A nanobody against a YbaB/EbfC family protein

The surface we are looking at has two neighbouring parts: a short loop between strands, carrying both positive and negative charge, and a helix face of small residues ending in longer polar ones. It belongs to our target, a YbaB/EbfC family nucleoid-associated protein from Streptosporangiaceae. Every structure and every effect on binding here is a computer's prediction, and none is measured.

Here is the target: MATAHAESKDGWVSVEYNTAVGVQDLRLDPRAMRMDSAGLAATILALIRQAREQAEAEDRRRAEELLGTDNGLFADRQFIGDQLRHATGTLQQNLEQASATIDRIRALLRP

And the starting nanobody: QVQLVESGGGLVQAGGSLRLSCAASGATNSLNEMTWFRQAPGKEREFVAAVILSVGFTTYLPSVKGRFTISRDNAKNTVYLQMSSLKPEDTAVYYCGGDKSILLGWYDDPDYWGQGTQVTVSS

The predicted pose of the binder on its target:
């Protein structure tokens, strides 16, 4: 399970994404609040996509290494099975957490 | 690495139009934002327009909003700046910038720069 980080050039908006959890952190420096809401939303969406792509690419690389080592121990097959079950179970949690995070951001942006 | 090449500059009468192109080549899938900057003689370089490539969001310098349009052609890795209602104060060298990060309108130093293309607007 891979984690990737993405941030705006100034570092005022950052996202951390994990392939099993989804978006697991979203940080906004107070200076990012000077963006209009459309620009801030576009930035967050773009950073999420960037971090997800990076994390998923790392997972594909790790999976290729595990499957490409057919001489691996039997523990590798158990590990792959456990990873698949874990990733499936956490996808639902990721969608719920992302929704809650967006709701928190919108509450912060409302007067 | 990414290379950026601007084209389309030239001399144009006030009130006229011009379309700039910025062609990106190399490891272009690492880019997430492309920008136009300009620098007039004796002035600091200033932001003109940007597009976030992954989501298509655009933003503009207030003084050009409504006159300039940034757009992209994903098939050709090319970003355009359509300039209309040009004024003598738009005279500058126009630079294309590219970056793997995002910094809407707050650009100081994108990772990649083009060579620049001259735009001259005569009165």
């Amino acid at each position: 399970m891979a984690t990737a980080h993405a941030e705006s050039k100034d570092g005022w908006v950052s996202v951390e994404y994990n392939t099993a959890v989804g978006v697991q952190d979203l940080r906004l420096d107070p200076r990012a609040m000077r963006m209009d809401s459309a620009g801030l939303a576009a930035t967050i969406l773009a950073l999420i996509r960037q971090a997800r792509e990076q994390a998923e690419a790392e997972d594909r690389r790790r999976a290729e290494e595990l499957l490409g080592t057919d001489n691996g121990l039997f523990a590798d097959r158990q590990f792959i099975g456990d990873q698949l079950r874990h990733a499936t179970g956490t996808l639902q949690q990721n969608l719920e957490q992302a929704s809650a995070t967006i709701d928190r951001i919108r509450a912060l942006l409302r007067p | 690495q990414v290379q950026l090449v601007e084209s389309g500059g030239g001399l144009v009468q006030a009130g006229g139009s011009l379309r700039l192109s910025c062609a990106a080549s190399g490891a272009t899938n690492s880019l997430n934002e492309m920008t136009w900057f300009r620098q007039a003689p004796g002035k600091e370089r200033e932001f003109v327009a940007a597009v976030i490539l992954s989501v298509g969001f655009t933003t503009y310098l207030p003084s050009v909003k409504g006159r300039f349009t940034i757009s992209r052609d994903n098939a050709k890795n090319t970003v355009y700046l359509q300039m209309s209602s040009l004024k003598p104060e738009d005279t500058a060298v126009y630079y294309c910038g590219g970056d793997k990060s995002i910094l809407l309108g707050w650009y100081d130093d994108p990772d990649y720069w083009g060579q620049g293309t001259q735009v001259t607007v005569s009165s």

The target's loop runs from Ser8 to Trp12, and the helix face from Ala38 to Gln50. Numbering is sequential along each chain, with no antibody scheme. Changes are always made in the binder, on the running best. We begin with a design that the modelling cannot place reliably on the target.

Trial 1. With threonine in place of Ser54 in CDR2, and isoleucine in place of both Ser101 and Asp109 in CDR3, the interface is predicted to weaken. Neither design has a dependable position on the target, so contacts cannot tell us why.

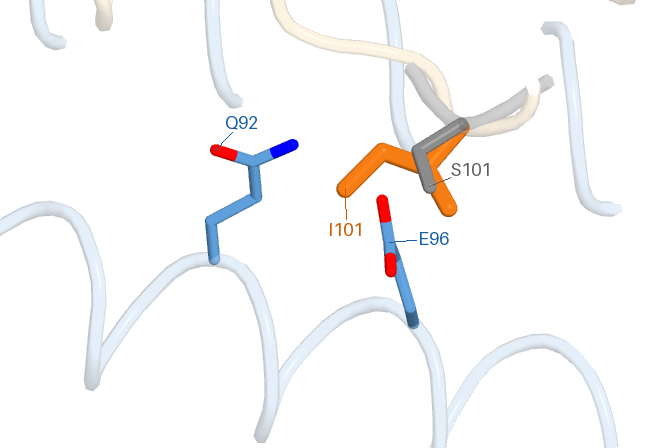
Isoleucine in place of Ser101 near target Gln92 and Glu96, with the designs overlaid, the old side chain gray, the new one orange and target residues blue. The close-ups each come from a single predicted structure, whose polar contacts are dashed; some don't hold up in repeat predictions, and the text doesn't count them.

Trial 2. Now valine in place of Asp99, tyrosine in place of Leu104 and glutamate in place of Asp111, all in CDR3: predicted binding deteriorates. The loop loses a negative charge and gains an aromatic ring, but its placement stays uncertain.

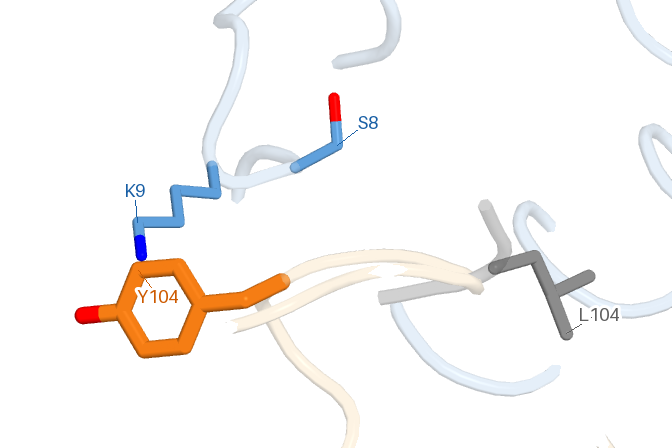
Tyrosine in place of Leu104, overlaid near target Ser8 and Lys9.

Trial 3. The variant with tryptophan in place of Asp99, leucine in place of Ile102 and tyrosine in place of Trp106 is computed to have lower affinity. Reworking these bulky CDR3 groups still gives us no trustworthy interface to read.

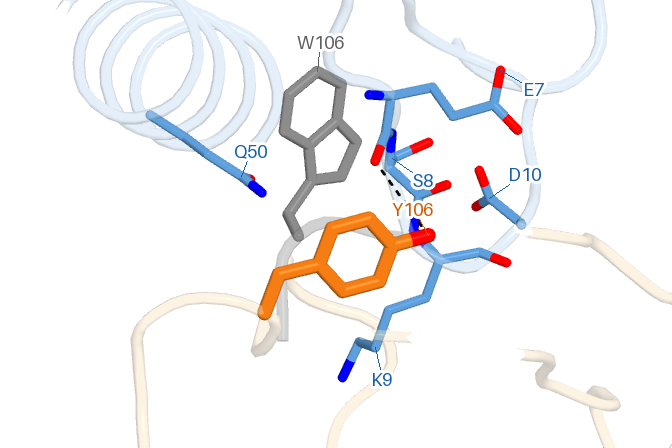
Tyrosine in place of Trp106, overlaid near target Glu7 to Asp10 and Gln50.

Trial 4. For methionine in place of Ser54, glutamine in place of Val55 and arginine in place of Leu104, the predicted consequence is a loss in binding. Longer side chains in CDR2 and CDR3 leave the complex unresolved, and we keep the starting design.

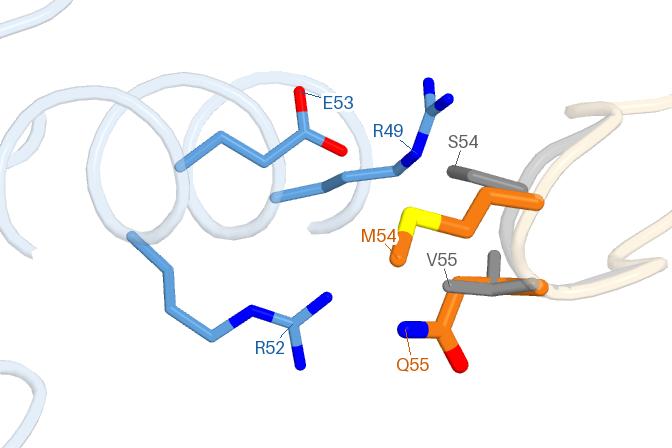
Methionine in place of Ser54 and glutamine in place of Val55, overlaid near target Arg49, Arg52 and Glu53.

Trial 5. Next comes glutamine in place of Asn32, in CDR1, and modelled binding improves. We now have a complex we can interpret, with Gln32 resting against target Gln50. Glutamine offers the same amide on a chain one carbon longer, and that reach plausibly helps it meet the helix. This becomes the running best.

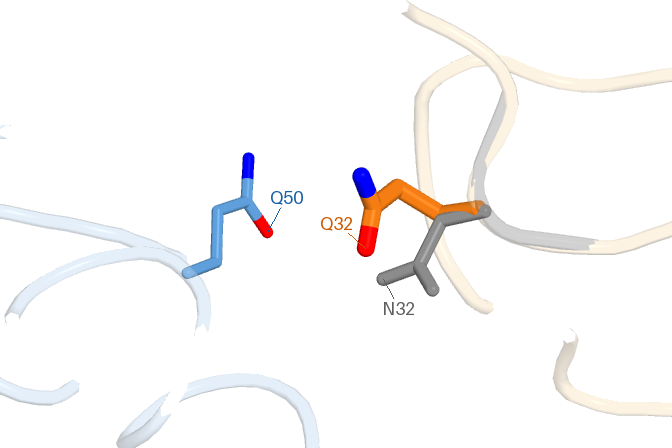
Glutamine in place of Asn32, overlaid beside target Gln50.

Trial 6. Putting glutamine in place of Ser101, histidine in place of Gly105 and arginine in place of Trp106 greatly tightens the predicted grip. Gln101 keeps serine's contact with target Lys9 and adds a hydrogen bond to the backbone of target Glu7. Where tryptophan lay against target Arg34, Arg106 forms a salt bridge with target Asp10 and touches target Trp12 and Met35. Position 105 makes no lasting contact either way.

The new polar partners seem to suit this charged loop, though we cannot divide the credit. All three changes go forward.

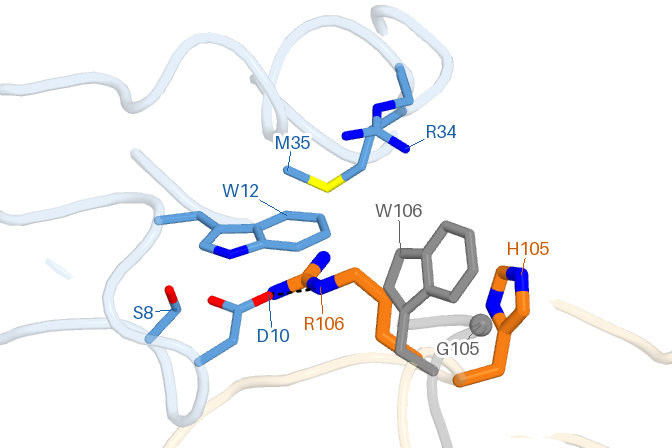
Arginine in place of Trp106 and histidine in place of Gly105, with target Asp10, Trp12, Arg34 and Met35.

Trial 7. With tyrosine in place of Ser54, threonine in place of Val55 and asparagine in place of Asp109, the interface is expected to become much weaker. Ser54's backbone hydrogen bond to target Arg49 disappears, and the tyrosine lies across target Leu45, Ala46 and Arg49. Position 55 gives up target Ala46 and Arg49 for Ala42, while Asn109 retains the backbone bond to target Lys9. Perhaps the large ring disturbs CDR2's close fit on the helix.

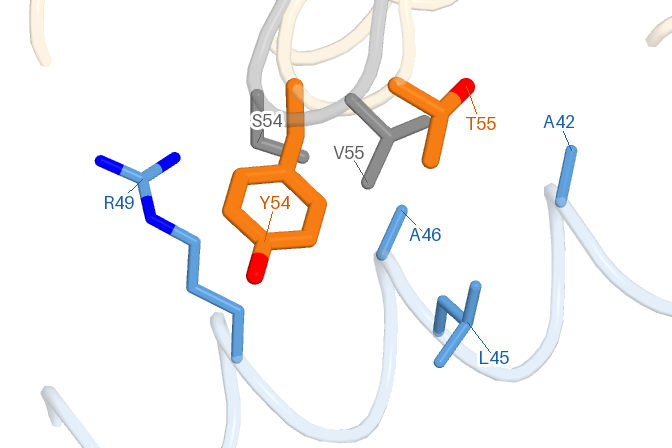
Tyrosine in place of Ser54 and threonine in place of Val55, with target Ala42, Leu45, Ala46 and Arg49.

Trial 8. Now glutamine in place of Lys100, valine in place of Ile102 and glycine in place of Leu103: predicted binding holds about steady. Position 100 only grazes target Gln50, before and after. Val102 loses target Ala46 but keeps Thr43 and the backbone-to-backbone hydrogen bond with Lys9. Glycine gives up most of leucine's contact with target Lys9 and Asp10.

Elsewhere, binder Asp111 loses its salt bridge to target Lys9, while His105 gains a hydrogen bond to target Asp10. Gains may offset losses, and the running best stays.

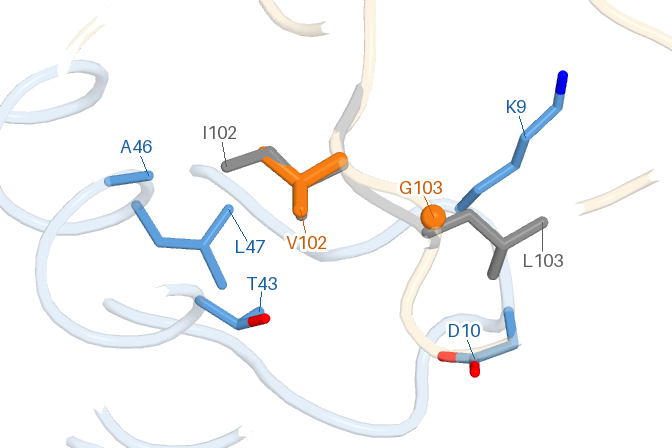
Valine in place of Ile102 and glycine in place of Leu103, with target Lys9, Asp10, Thr43 and Ala46.

Trial 9. Tryptophan in place of Phe57, in CDR2, is computed to reduce affinity. Both rings cover target Ala38, Gly39 and Ala42, so the extra bulk finds no new partner. CDR3 shifts much as it did in trial 8, with Leu104 leaving target Gly39 and Arg106 leaving target Met35. The contacts do not really explain the loss, and we keep phenylalanine.

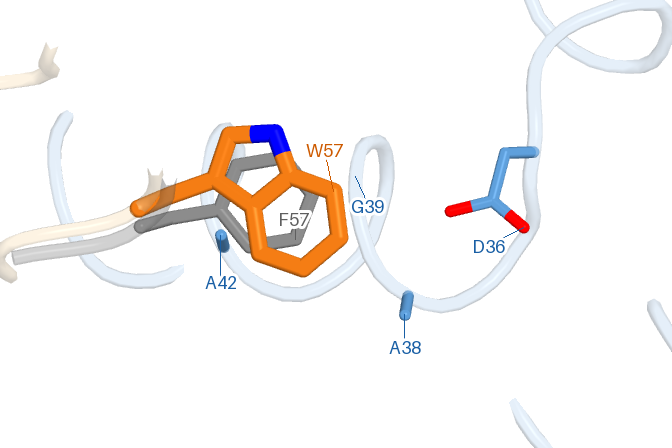
Tryptophan in place of Phe57, with target Ala38, Gly39 and Ala42.

Trial 10. For serine in place of Gln101, tyrosine in place of Leu103 and tryptophan in place of Arg106, the prediction is a loss in binding. The hydrogen bond to target Glu7 and the salt bridge to target Asp10 both go, and Trp106 merely brushes target Met35. Tyr103 gains a hydrogen bond to target Lys9, and binder Ile102 and Leu104 pick up extra packing, but apparently this does not replace the lost polar links.

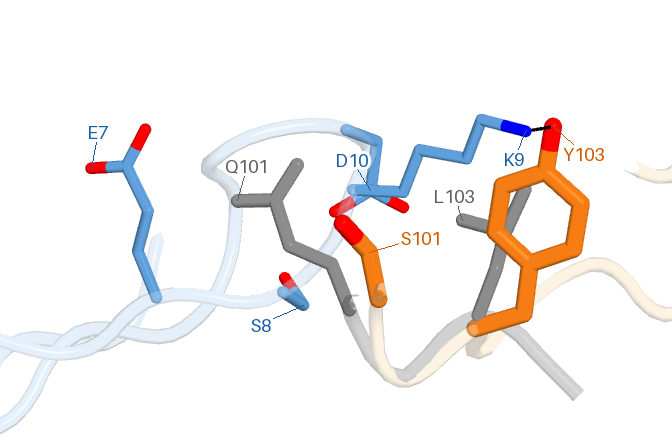
Tyrosine in place of Leu103 and serine in place of Gln101, with target Glu7 to Asp10.

Trial 11. Here we have lysine in place of Gln101, glutamate in place of Ile102 and methionine in place of Arg106, and modelled binding worsens sharply. The binder no longer has a reliable placement. Going by the old contacts, we have put a positive charge beside target Lys9, put an acid where a hydrocarbon met target Thr43 and Ala46, and removed a partner of target Asp10. Any of these could hurt.

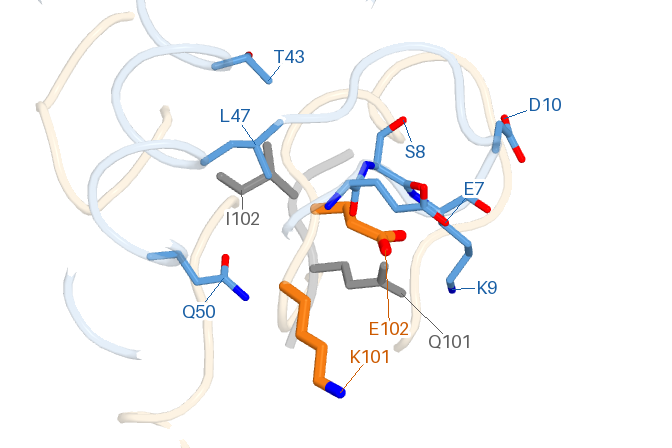
Lysine in place of Gln101 and glutamate in place of Ile102, with target Glu7 to Asp10 and Thr43.

Trial 12. Putting asparagine in place of Gln32, serine in place of Gln101 and tryptophan in place of Arg106 greatly loosens the predicted grip. Asn32 hardly reaches target Gln50, Ser101 loses the bond to target Glu7, and Trp106 finds no regular partner. This is the starting design plus His105, so the histidine alone does not account for our gains.

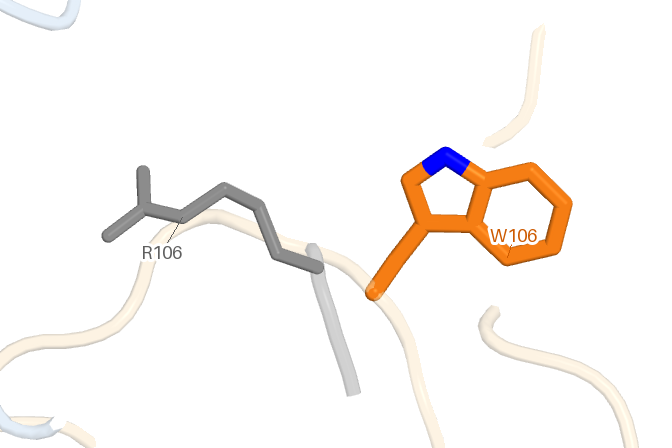
Tryptophan in place of Arg106, overlaid, with no target residue close enough to draw.

Trial 13. With glutamate in place of Asp111, in CDR3, the predicted interface is about as strong as before. Aspartate's salt bridge to target Lys9 fades to a glancing contact, while binder Asp99 moves against that lysine. The bridge therefore seems dispensable here, perhaps because another acid is nearby. The running best keeps aspartate.

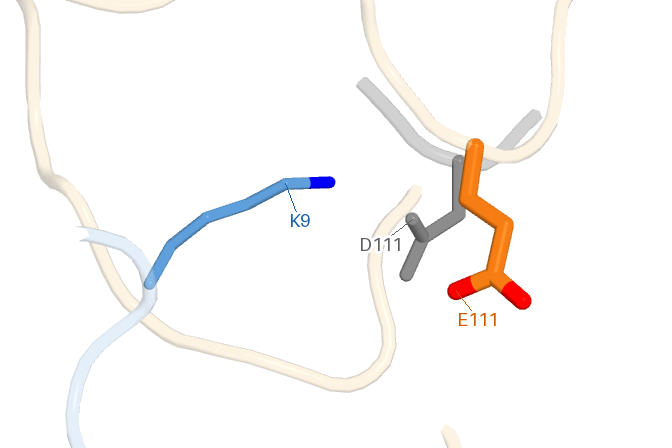
Glutamate in place of Asp111, with target Lys9.

Trial 14. Now glycine in place of Ser54, threonine in place of Phe57 and isoleucine in place of Tyr107: predicted binding deteriorates steeply. We again lose a credible placement. Tyr107 had no persistent contact, so suspicion falls on CDR2, where glycine may loosen the backbone that bonded to target Arg49, and threonine removes the ring covering target Ala38, Gly39 and Ala42.

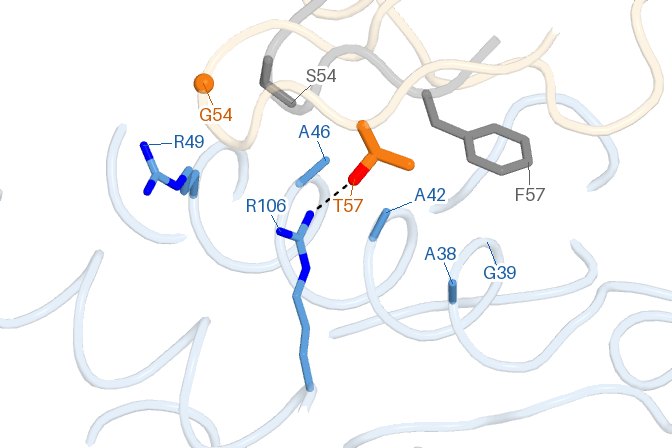
Glycine in place of Ser54 and threonine in place of Phe57, with target Ala38, Gly39, Ala42 and Arg49.

Trial 15. The variant with histidine in place of Phe57, valine in place of Ile102 and glutamate in place of Leu104 is computed to have higher affinity. His57 covers the same helix patch, and Val102 keeps its backbone bond to target Lys9 and its contact with Thr43.

Position 104 is transformed. Leucine touched target Gly39, but glutamate nestles among target Ser8, Asp10, Trp12 and Met35, hydrogen bonding to Ser8 and to the backbone of Asp10, Gly11 and Trp12. Backbone NH groups make a good cradle for a carboxylate, which probably outweighs the nearby negative charge of Asp10. Binder His105 also now bonds to target Asp10 and leans on Trp12. We carry all three changes forward.

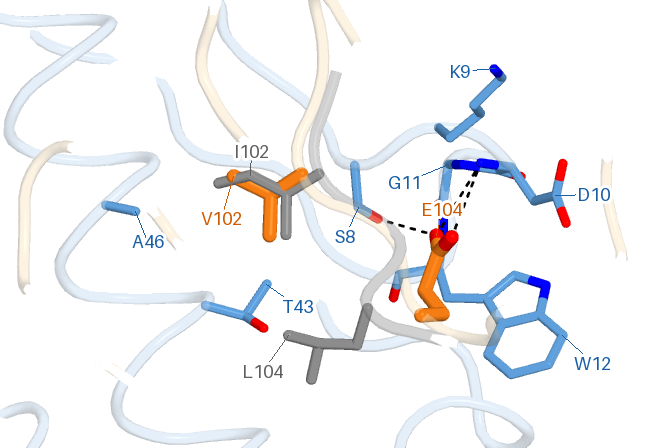
Glutamate in place of Leu104 and valine in place of Ile102, overlaid with target Ser8 to Trp12 and Thr43.

Trial 16. For threonine in place of Lys100, tyrosine in place of Arg106 and aspartate in place of Tyr107, the predicted consequence is a gain in binding. Position 100 still just skims target Gln50. Arg106 had already lost its hold in the running best, and neither 106 nor 107 makes lasting contact before or after. Contacts do not explain this gain, but it gives us a new running best.

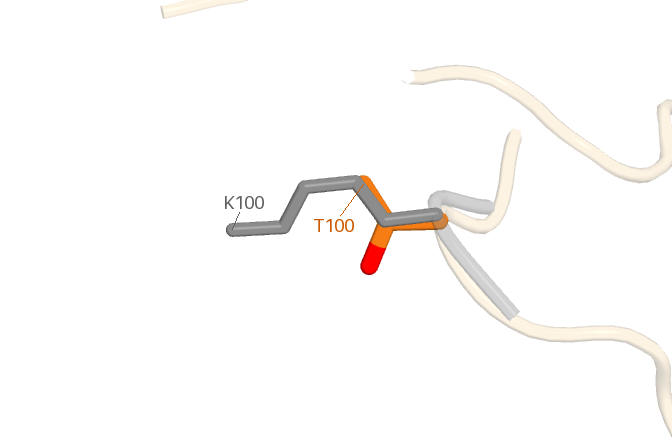
Threonine in place of Lys100, with no target residue close enough to draw.

Trial 17. Next come threonine in place of Gln32, leucine in place of Ile52 and tryptophan in place of Val55, and modelled binding worsens severely. The placement becomes unreliable. All three original residues lay on the target's helix: Gln32 on Gln50, Ile52 on Ala42, and Val55 on Leu45, Ala46 and Arg49. Shorter reach at 32 or crowding in CDR2 could be responsible.

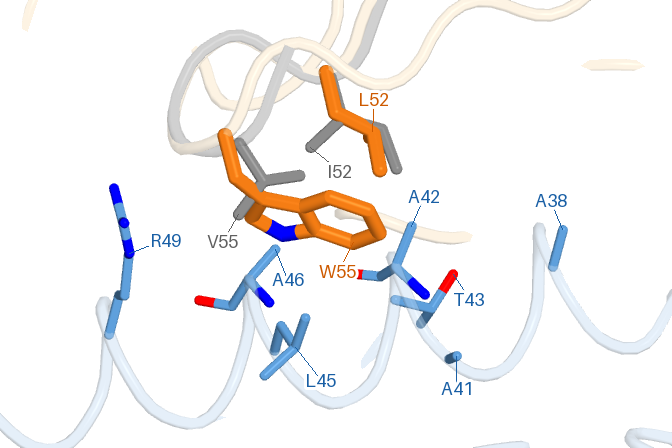
Tryptophan in place of Val55 and leucine in place of Ile52, laid onto the earlier pose near target Ala42, Leu45, Ala46 and Arg49.

Trial 18. Putting phenylalanine in place of Glu104 greatly loosens the predicted grip. The ring finds largely hydrophobic company in target Val13, Ala32, Met35, Leu40 and Thr43, but all of glutamate's hydrogen bonds to the loop vanish. Because this change comes alone, it is good evidence that the polar network is worth more here than the added packing.

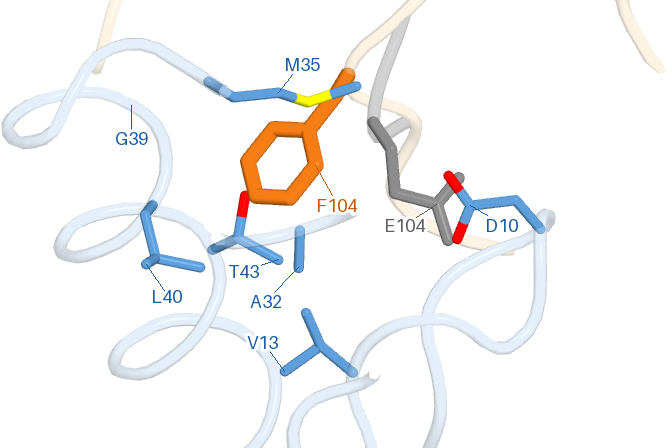
Phenylalanine in place of Glu104, with target Asp10, Val13, Ala32, Met35, Leu40 and Thr43.

The overall best is the design from trial 16, which has a confidently modelled interface and is predicted to bind far better than the start.

Its sequence: QVQLVESGGGLVQAGGSLRLSCAASGATNSLQEMTWFRQAPGKEREFVAAVILSVGHTTYLPSVKGRFTISRDNAKNTVYLQMSSLKPEDTAVYYCGGDTQVLEHYDDDPDYWGQGTQVTVSS

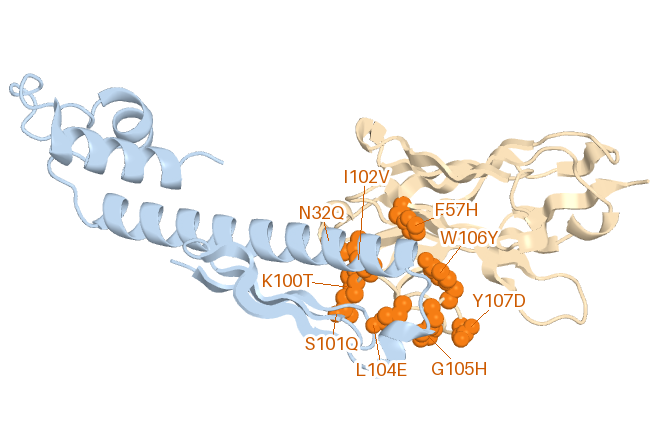
The whole final complex, with the target pale blue, the binder pale orange and the side chains that differ from the start as orange spheres.

So what does this target want? At its loop, the predictions favor hydrogen bonding from the binder's CDR3. Glutamate at 104 has the clearest support, joined by glutamine at 101 reaching the target's Glu7 backbone and histidine at 105 meeting target Asp10. Valine or isoleucine at 102 sits against target Thr43 while its backbone pairs with Lys9. Binder Asp99 and Asp111 pair with that lysine's charge, although the bridge from 111 looks expendable.

Along the helix, the predictions favor glutamine at binder position 32 and a close CDR2 fit: isoleucine at 52, serine at 54, valine at 55, and histidine or phenylalanine at 57. They argue against tryptophan at 57 and phenylalanine at 104. More tentatively, since these changes come in groups, they also discourage large rings at 54 or 55, stripping the ring from 57, and new charges at 101 and 102.